Scientist: What surface of the target does this binder cover?

Colleague: A mostly helical patch, with adjoining loops, on an antibiotic biosynthesis monooxygenase from Bacteroidota. All structures and outcomes here are computed predictions, not measurements.

Scientist: The target sequence is: MKKLTIVAKLKAQKGKESETRKALEALIPITLKEEGCLEYRLHVNTDNEGEFMFYENWTSHDLWQKHMNNTHLQDFVAKMDQFVDGDIDLSTWFEG

The starting minibinder, 87 residues long, is: SPEQEKKFKKFQEKMVKKLLKAVKKLFKKYGKNSEKADKEKYKVYKKYMKEYKKFLKKFKIPEDSNFGFIQFLLYVRRLVRKLRKEQ

A model of the two together, with the target as the first chain:
């Protein structure tokens, strides 16, 4: 099995930066307990405090896919229009 | 199976149409860029999440498969954003 790296970027709506950060932070303790989660770390862009990035490492693609179907993440995605601007920029990587 | 995949995709298409129709009604009622419309969209998405999970059980599709609700909802969200930009 190949370790999978995820970079997920998103931008808060203007004035919703704190609300977005709190919603993203709430995902961390739950996700870290999921099978296959090696790393799940929230970052803030140095030039724009409303731009966020998750750096994630998973033991396999299948276990990351299972994470993508968990109810806590589903609820976050269903709320996104209330505080997130635009799409999630999500990419997957293998170590080179 | 290929036959189950085709049937499931047809159901997904129906749900996309229902979701977009519901969102269009919210835009007419509250405005395209309304905080109220966004909060009401959450309720609509939650309703269809329940319906989607019933469909997965009916067709015995695992909840943690590639047909998950998040991928579906992200797709619908992109379509809704296009509606919002089109006048």
């Amino acid at each position: 099995m190949k370790k999978l790296t995820i970079v997920a970027k998103l931008k808060a709506q203007k004035g919703k930066e704190s609300e977005t950060r709190k919603a993203l932070e709430a995902l961390i303790p739950i996700t870290l307990k999921e099978e296959g989660c090696l790393e799940y770390r929230l970052h803030v862009n140095t030039d724009n405090e409303g731009e966020f990035m998750f750096y994630e490492n998973w033991t396999s693609h299948d276990l990351w896919q299972k994470h993508m179907n968990n109810t806590h993440l589903q609820d976050f995605v269903a709320k996104m229009d209330q505080f997130v601007d635009g799409d999630i920029d999500l990419s997957t990587w293998f170590e080179g | 199976s290929p036959e189950q995949e085709k049937k499931f995709k047809k159901f997904q298409e129906k749900m996309v149409k229902k979701l977009l129709k519901a969102v269009k009604k919210l835009f007419k009622k509250y405005g395209k860029n309304s905080e109220k419309a966004d909060k009401e969209k959450y309720k609509v998405y939650k309703k269809y999440m329940k319906e989607y999970k019933k469909f997965l059980k009916k067709f015995k599709i695992p909840e943690d498969s590639n047909f998950g609700f998040i991928q579906f909802l992200l797709y619908v969200r992109r379509l809704v954003r296009k509606l919002r930009k089109e006048q």

With that as the reference, where does the R81W candidate land?

Colleague: Below it in predicted binding. Binder Arg81, in helix 3, forms a salt bridge with target Asp87. Tryptophan lies against target Asp85 and Gly86 but has no charge, so the lost bridge probably explains the drop.

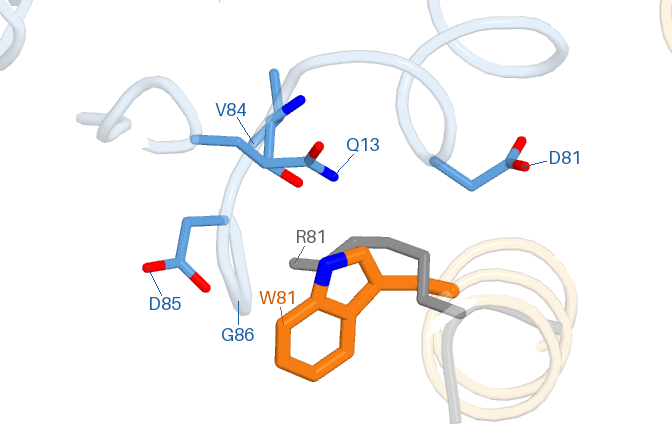
R81W near target Asp85 and Gly86, with the old binder laid onto the new pose, the old side chain gray, the new one orange and target residues blue. In every panel, a dashed line is a polar contact in that particular model; only those that persist from model to model count as bonds in the text.

Scientist: What's the binding outcome of Q71F?

Colleague: A predicted improvement, making it the new reference. Binder Gln71, in helix 3, only grazes the target, while phenylalanine rests on target Met68. That hydrophobic contact seems to outweigh lost contacts between binder arginines and target Asp87.

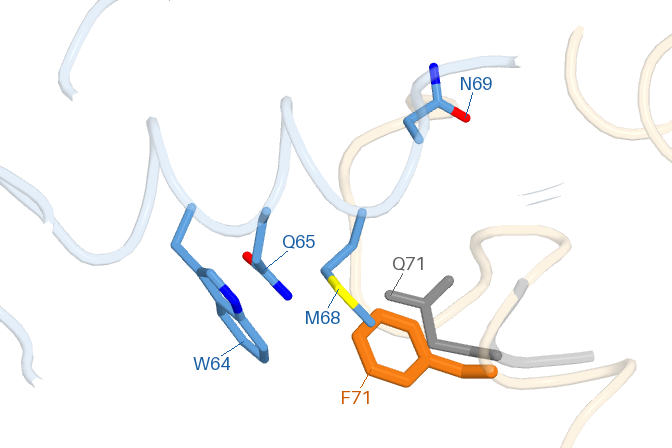
Q71F with target Trp64, Gln65, Met68 and Asn69.

Scientist: Does F69P give better affinity than the reference?

Colleague: Yes, better predicted affinity, and it is kept. Both residues touch target Gln74, and binder Tyr45 gains a hydrogen bond to target Asp81. Proline often suits a helix's first turn, so it may steady the start of binder helix 3.

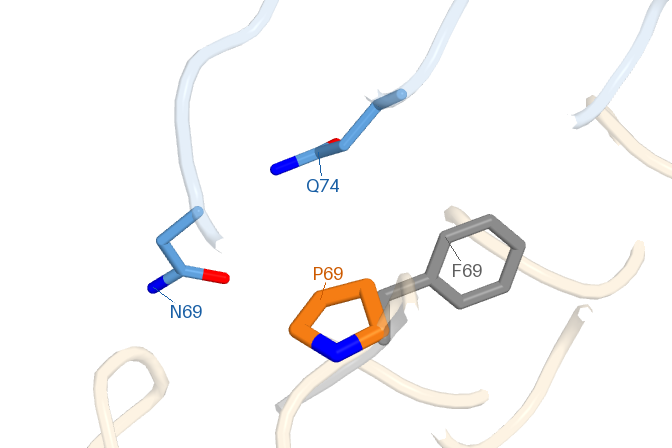
F69P with target Asn69 and Gln74.

Scientist: Does N66L/F67G/R78K make a better or a worse binder?

Colleague: Neither; it is predicted to be comparable, so the reference stands. Leucine drops the hydrogen bond from binder loop residue Asn66 to target Gln65, and binder position 67 has no stable contact either way. Binder Lys78, in helix 3, still touches target Asp87 but lacks arginine's salt bridge. These losses look cheap, unless the substitutions offset one another.

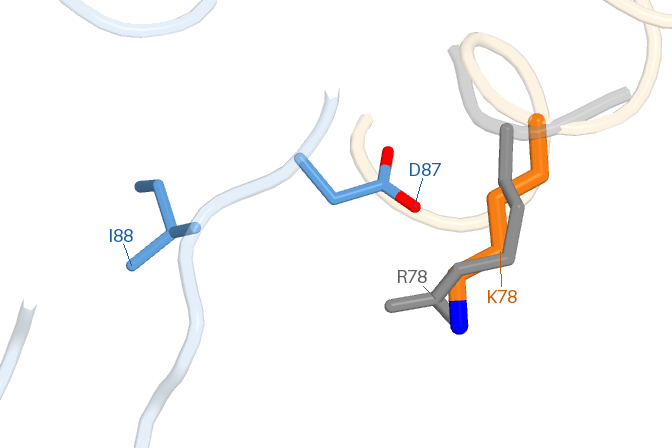
R78K with target Asp87 and Ile88.

Scientist: True or false: D64E/R77H would favor binding.

Colleague: False; it is predicted to disfavor binding. Binder Arg77, in helix 3, forms a salt bridge with target Asp81 and hydrogen bonds to the target's Val84 and Gly86 backbone. Histidine, shorter and mostly neutral, keeps some backbone bonding but loses the bridge. That is a plausible cause, though binder loop position 64 also shifts from target Lys66 to Gln65.

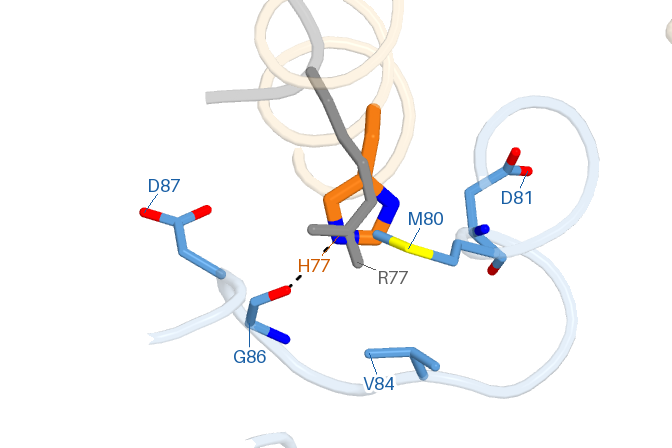
R77H with target Met80, Asp81, Val84 and Gly86.

Scientist: Where does K46H/R77L fall relative to the reference?

Colleague: Below it, as modelled. Binder Leu77 meets target Val77, Met80 and Asp81, but its hydrocarbon side chain cannot replace arginine's salt bridge or hydrogen bonds. Binder position 46, in helix 2, loses only a faint contact, so I suspect the arginine matters more.

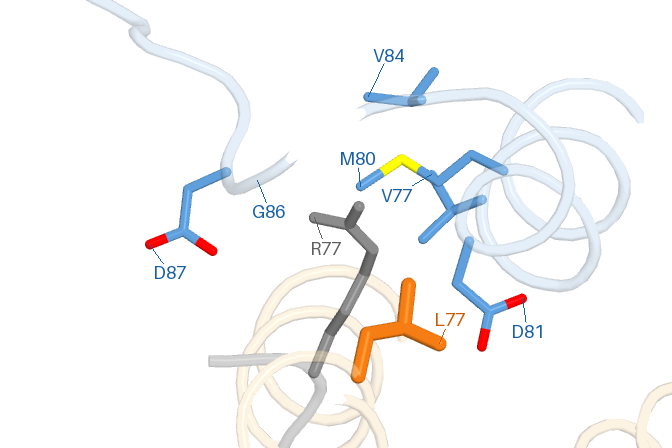
R77L with target Val77, Met80, Asp81 and Gly86.

Scientist: What does Y45F do to binding?

Colleague: It reduces predicted binding. The ring at binder position 45, in helix 2, still covers target Ala78, but without the hydroxyl its hydrogen bond to target Asp81 disappears. That is the only chemical change, so the bond looks valuable.

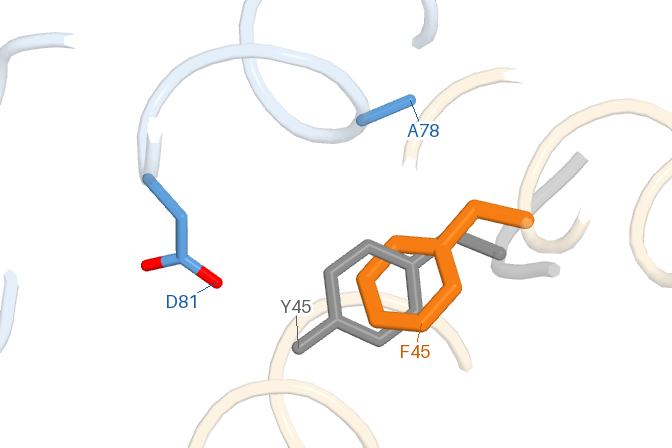
Y45F with target Ala78 and Asp81.

Scientist: Does R78K alone give better affinity?

Colleague: No, about equal predicted affinity, so the reference is unchanged. Binder Lys78 again stays against target Asp87 without the salt bridge. Perhaps a nearby positive charge is enough here.

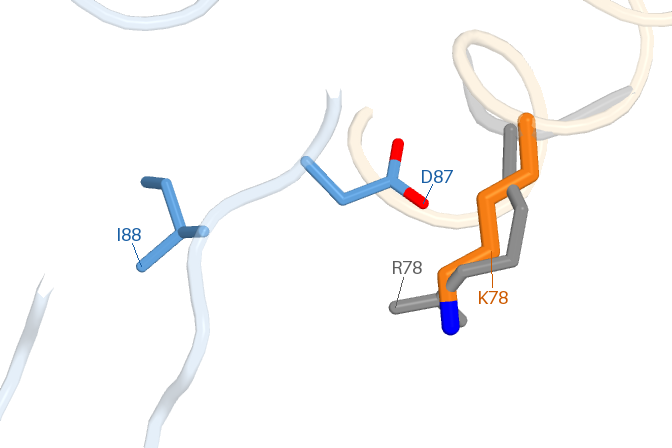
R78K beside target Asp87 and Ile88.

Scientist: Is F67G/I70V/Y75R a better or a worse binder?

Colleague: A better one in the predictions, and it becomes the reference. Binder Val70 keeps isoleucine's contacts with target Met68, Leu73 and Gln74 and adds a backbone hydrogen bond to target Asn69. Binder Ser65 and Phe71 also engage that asparagine. The smaller side chain may let helix 3 sit closer, but binder positions 67 and 75, though lacking stable contacts, could contribute too.

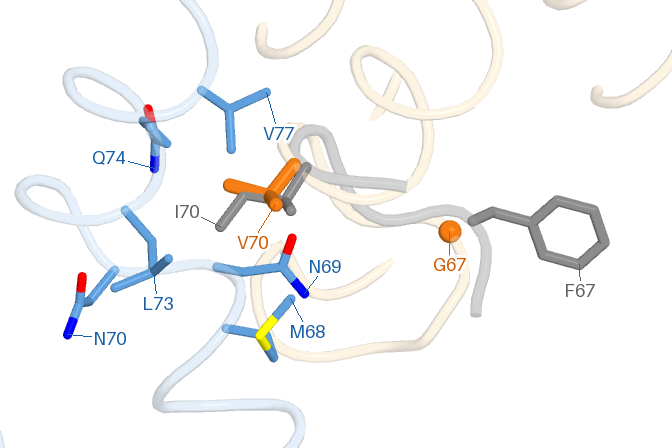
I70V and F67G with target Met68, Asn69, Leu73 and Gln74.

Scientist: True or false: F71M would favor binding.

Colleague: False; the prediction is weaker binding. Binder Phe71 now spans target Trp64, Gln65, Met68 and Asn69. Methionine reaches target Leu90 but keeps only Met68 from that group. A broad, flat ring seems to fit better than a flexible hydrophobic chain.

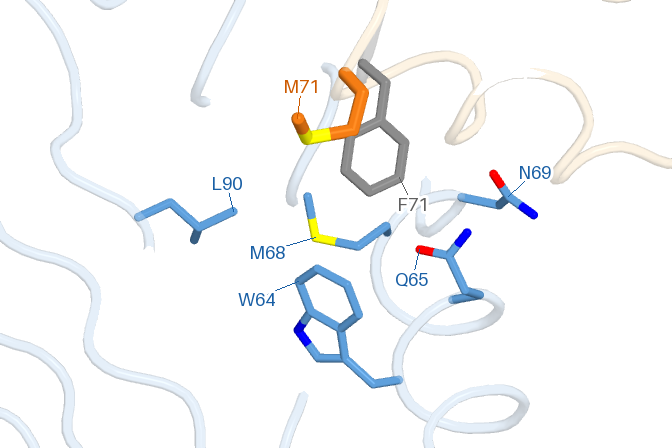
F71M with target Trp64, Gln65, Met68, Asn69 and Leu90.

Scientist: Where does the F27W/M49I/R78K candidate land?

Colleague: Above the reference in predicted binding, so it takes over. Binder Ile49, in helix 2, touches target Gln74 as methionine did, and binder position 27, in helix 1, stays off the interface. Binder Lys78 gives up the bridge to target Asp87, which made little difference alone. Binder Tyr42 regains contact with target Asp75, but the contacts don't clearly explain the gain.

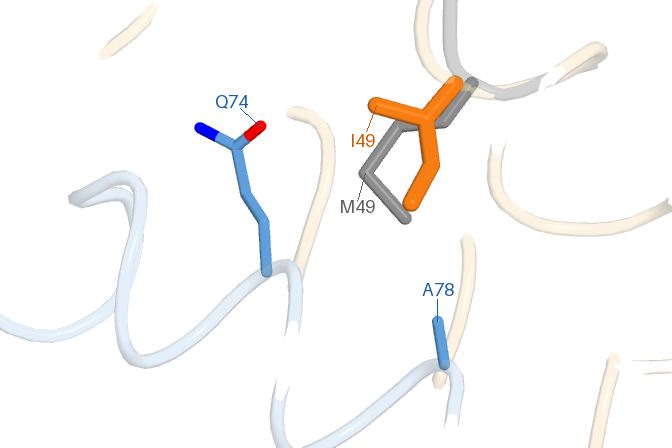
M49I with target Gln74 and Ala78.

Scientist: What's the outcome of K46L/S65A/R81S?

Colleague: A reduction in predicted binding. In this reference, binder Lys46 forms a salt bridge with target Asp75, binder Ser65 has a backbone hydrogen bond with target Asn69, and binder Arg81 pairs with target Asp87. All are lost, although leucine still touches target Ala78. The blame can't be divided among them.

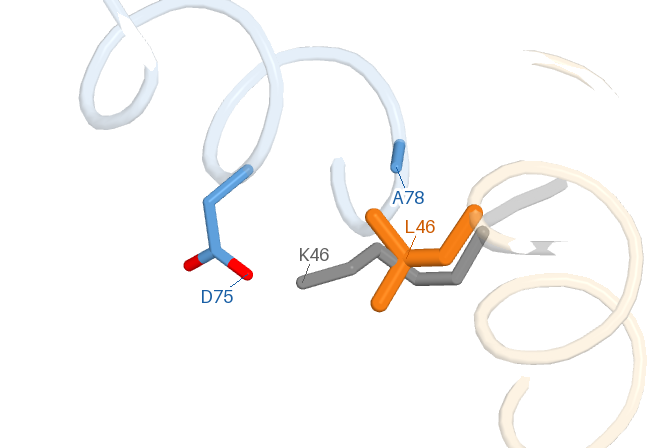
K46L with target Asp75 and Ala78.

Scientist: Does P69T/R77S give better affinity?

Colleague: No, far poorer predicted affinity, and the binder shifts on the target. Binder Ser77 hardly reaches the surface, losing arginine's bridges to target Asp81 and Asp87 and its hydrogen bond to the target's Gly86 backbone. Binder Thr69 keeps target Gln74 but loses Asn69. The arginine may anchor the binder, though removing proline could also matter.

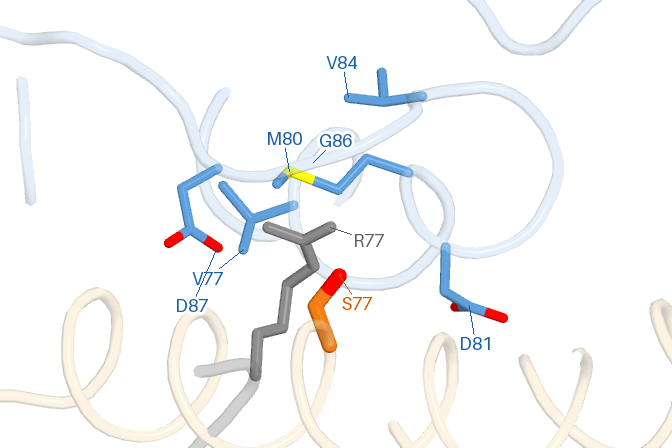
R77S with target Met80, Asp81, Gly86 and Asp87.

Scientist: Would S65A/F71M/K85A be a better or a worse binder?

Colleague: A worse one, as computed. Binder Met71 touches only target Leu90, abandoning the patch around target Met68, and binder Ala65 loses the backbone bond to target Asn69. Binder position 85, in helix 3, has no stable contact before or after. F71M was unfavorable alone, so it probably contributes.

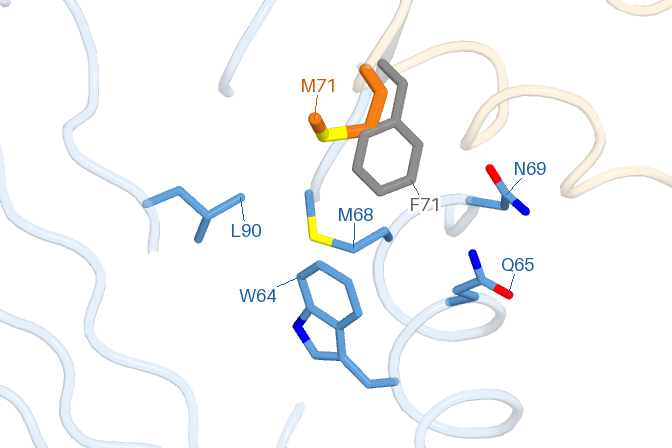
F71M among target Trp64, Gln65, Met68, Asn69 and Leu90.

Scientist: True or false: Y45V/V70I/F71T would favor binding.

Colleague: False; it is predicted to disfavor binding strongly. Binder Val45 still touches target Ala78 but cannot hydrogen bond to target Asp81. Binder Ile70 loses the backbone bond to target Asn69, and binder Thr71 makes none of the ring's contacts. Losses across both interface helices probably add up.

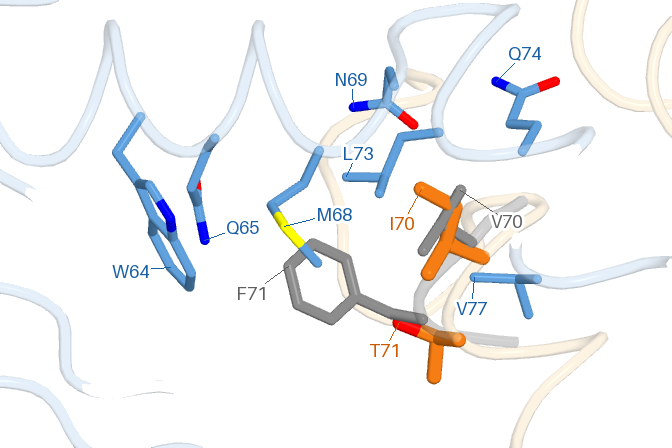
V70I and F71T with target Trp64, Met68, Asn69, Leu73 and Gln74.

Scientist: How does D64N/K78R compare with the reference?

Colleague: On par in predicted binding, so it isn't carried forward. Binder Asn64 touches target Lys66 as aspartate did, and binder Arg78 restores the salt bridge to target Asp87. Again, that bridge seems to add little.

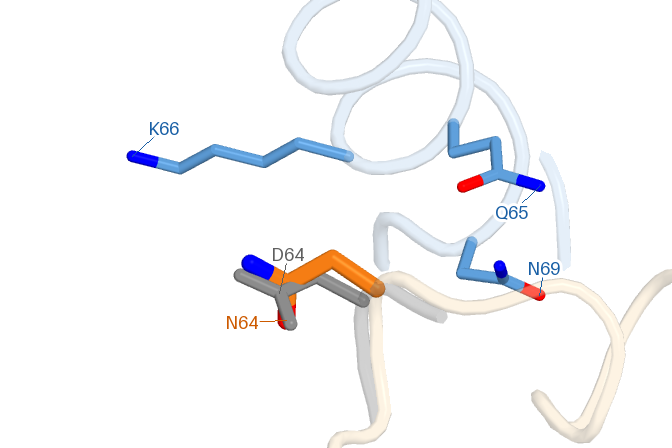
D64N with target Gln65, Lys66 and Asn69.

Scientist: What's the binding outcome of D64S/F72W?

Colleague: A predicted improvement, so it becomes the reference. Binder Ser64 keeps the contact with target Lys66, and binder position 72, in helix 3, has no stable target contact with either ring. The contacts don't explain the gain, and neither substitution is tested alone.

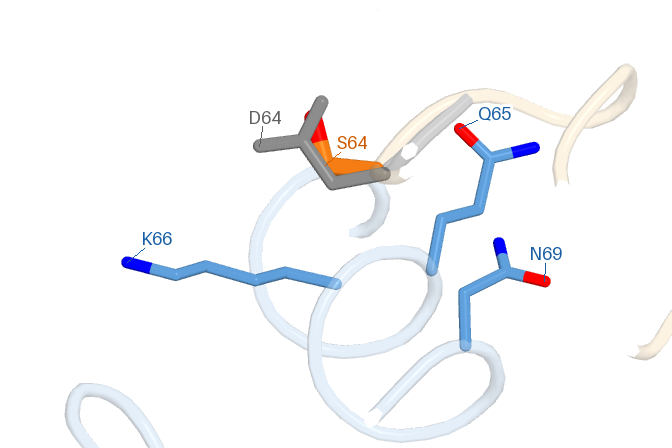
D64S with target Gln65, Lys66 and Asn69.

Scientist: Which design is best overall?

Colleague: That one, carrying F27W/M49I/D64S/F67G/F69P/I70V/Q71F/F72W/Y75R/R78K. Its interface is modelled with confidence, and it is predicted to bind far better than the starting design.

Its sequence is: SPEQEKKFKKFQEKMVKKLLKAVKKLWKKYGKNSEKADKEKYKVYKKYIKEYKKFLKKFKIPESSNGGPVFWLLRVRKLVRKLRKEQ

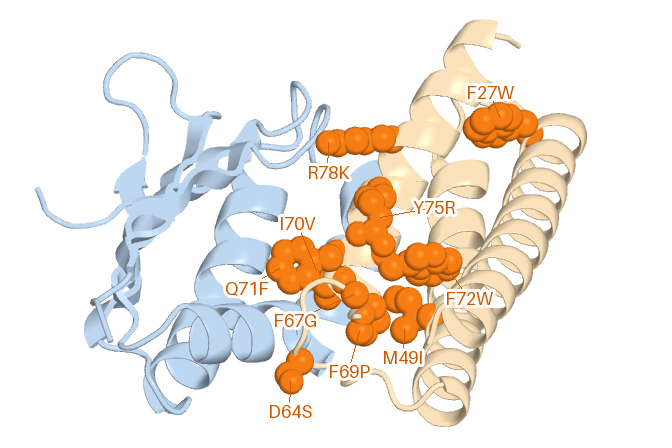
The final complex, with the target pale blue, the binder pale orange and side chains that differ from the start as orange spheres.

Scientist: So what does this target want from a binder?

Colleague: At one end of the site, the predictions favor phenylalanine at binder position 71, covering target Trp64 and Met68, and proline at binder position 69. Valine beside them at 70 belongs to the best design, whose backbone there hydrogen bonds to target Asn69, though its effect is never isolated.

At the acidic end, they favor tyrosine at binder position 45 for its hydrogen bond to target Asp81, and arginines at binder positions 77 and 81 for salt bridges to target Asp81 and Asp87. The case for binder Arg77 comes only from combined substitutions. Binder position 78 takes lysine or arginine.

The predictions argue against removing the binder's Tyr45 hydroxyl, replacing its Arg77 or Arg81 with uncharged residues, or trading its Phe71 ring for a slimmer side chain.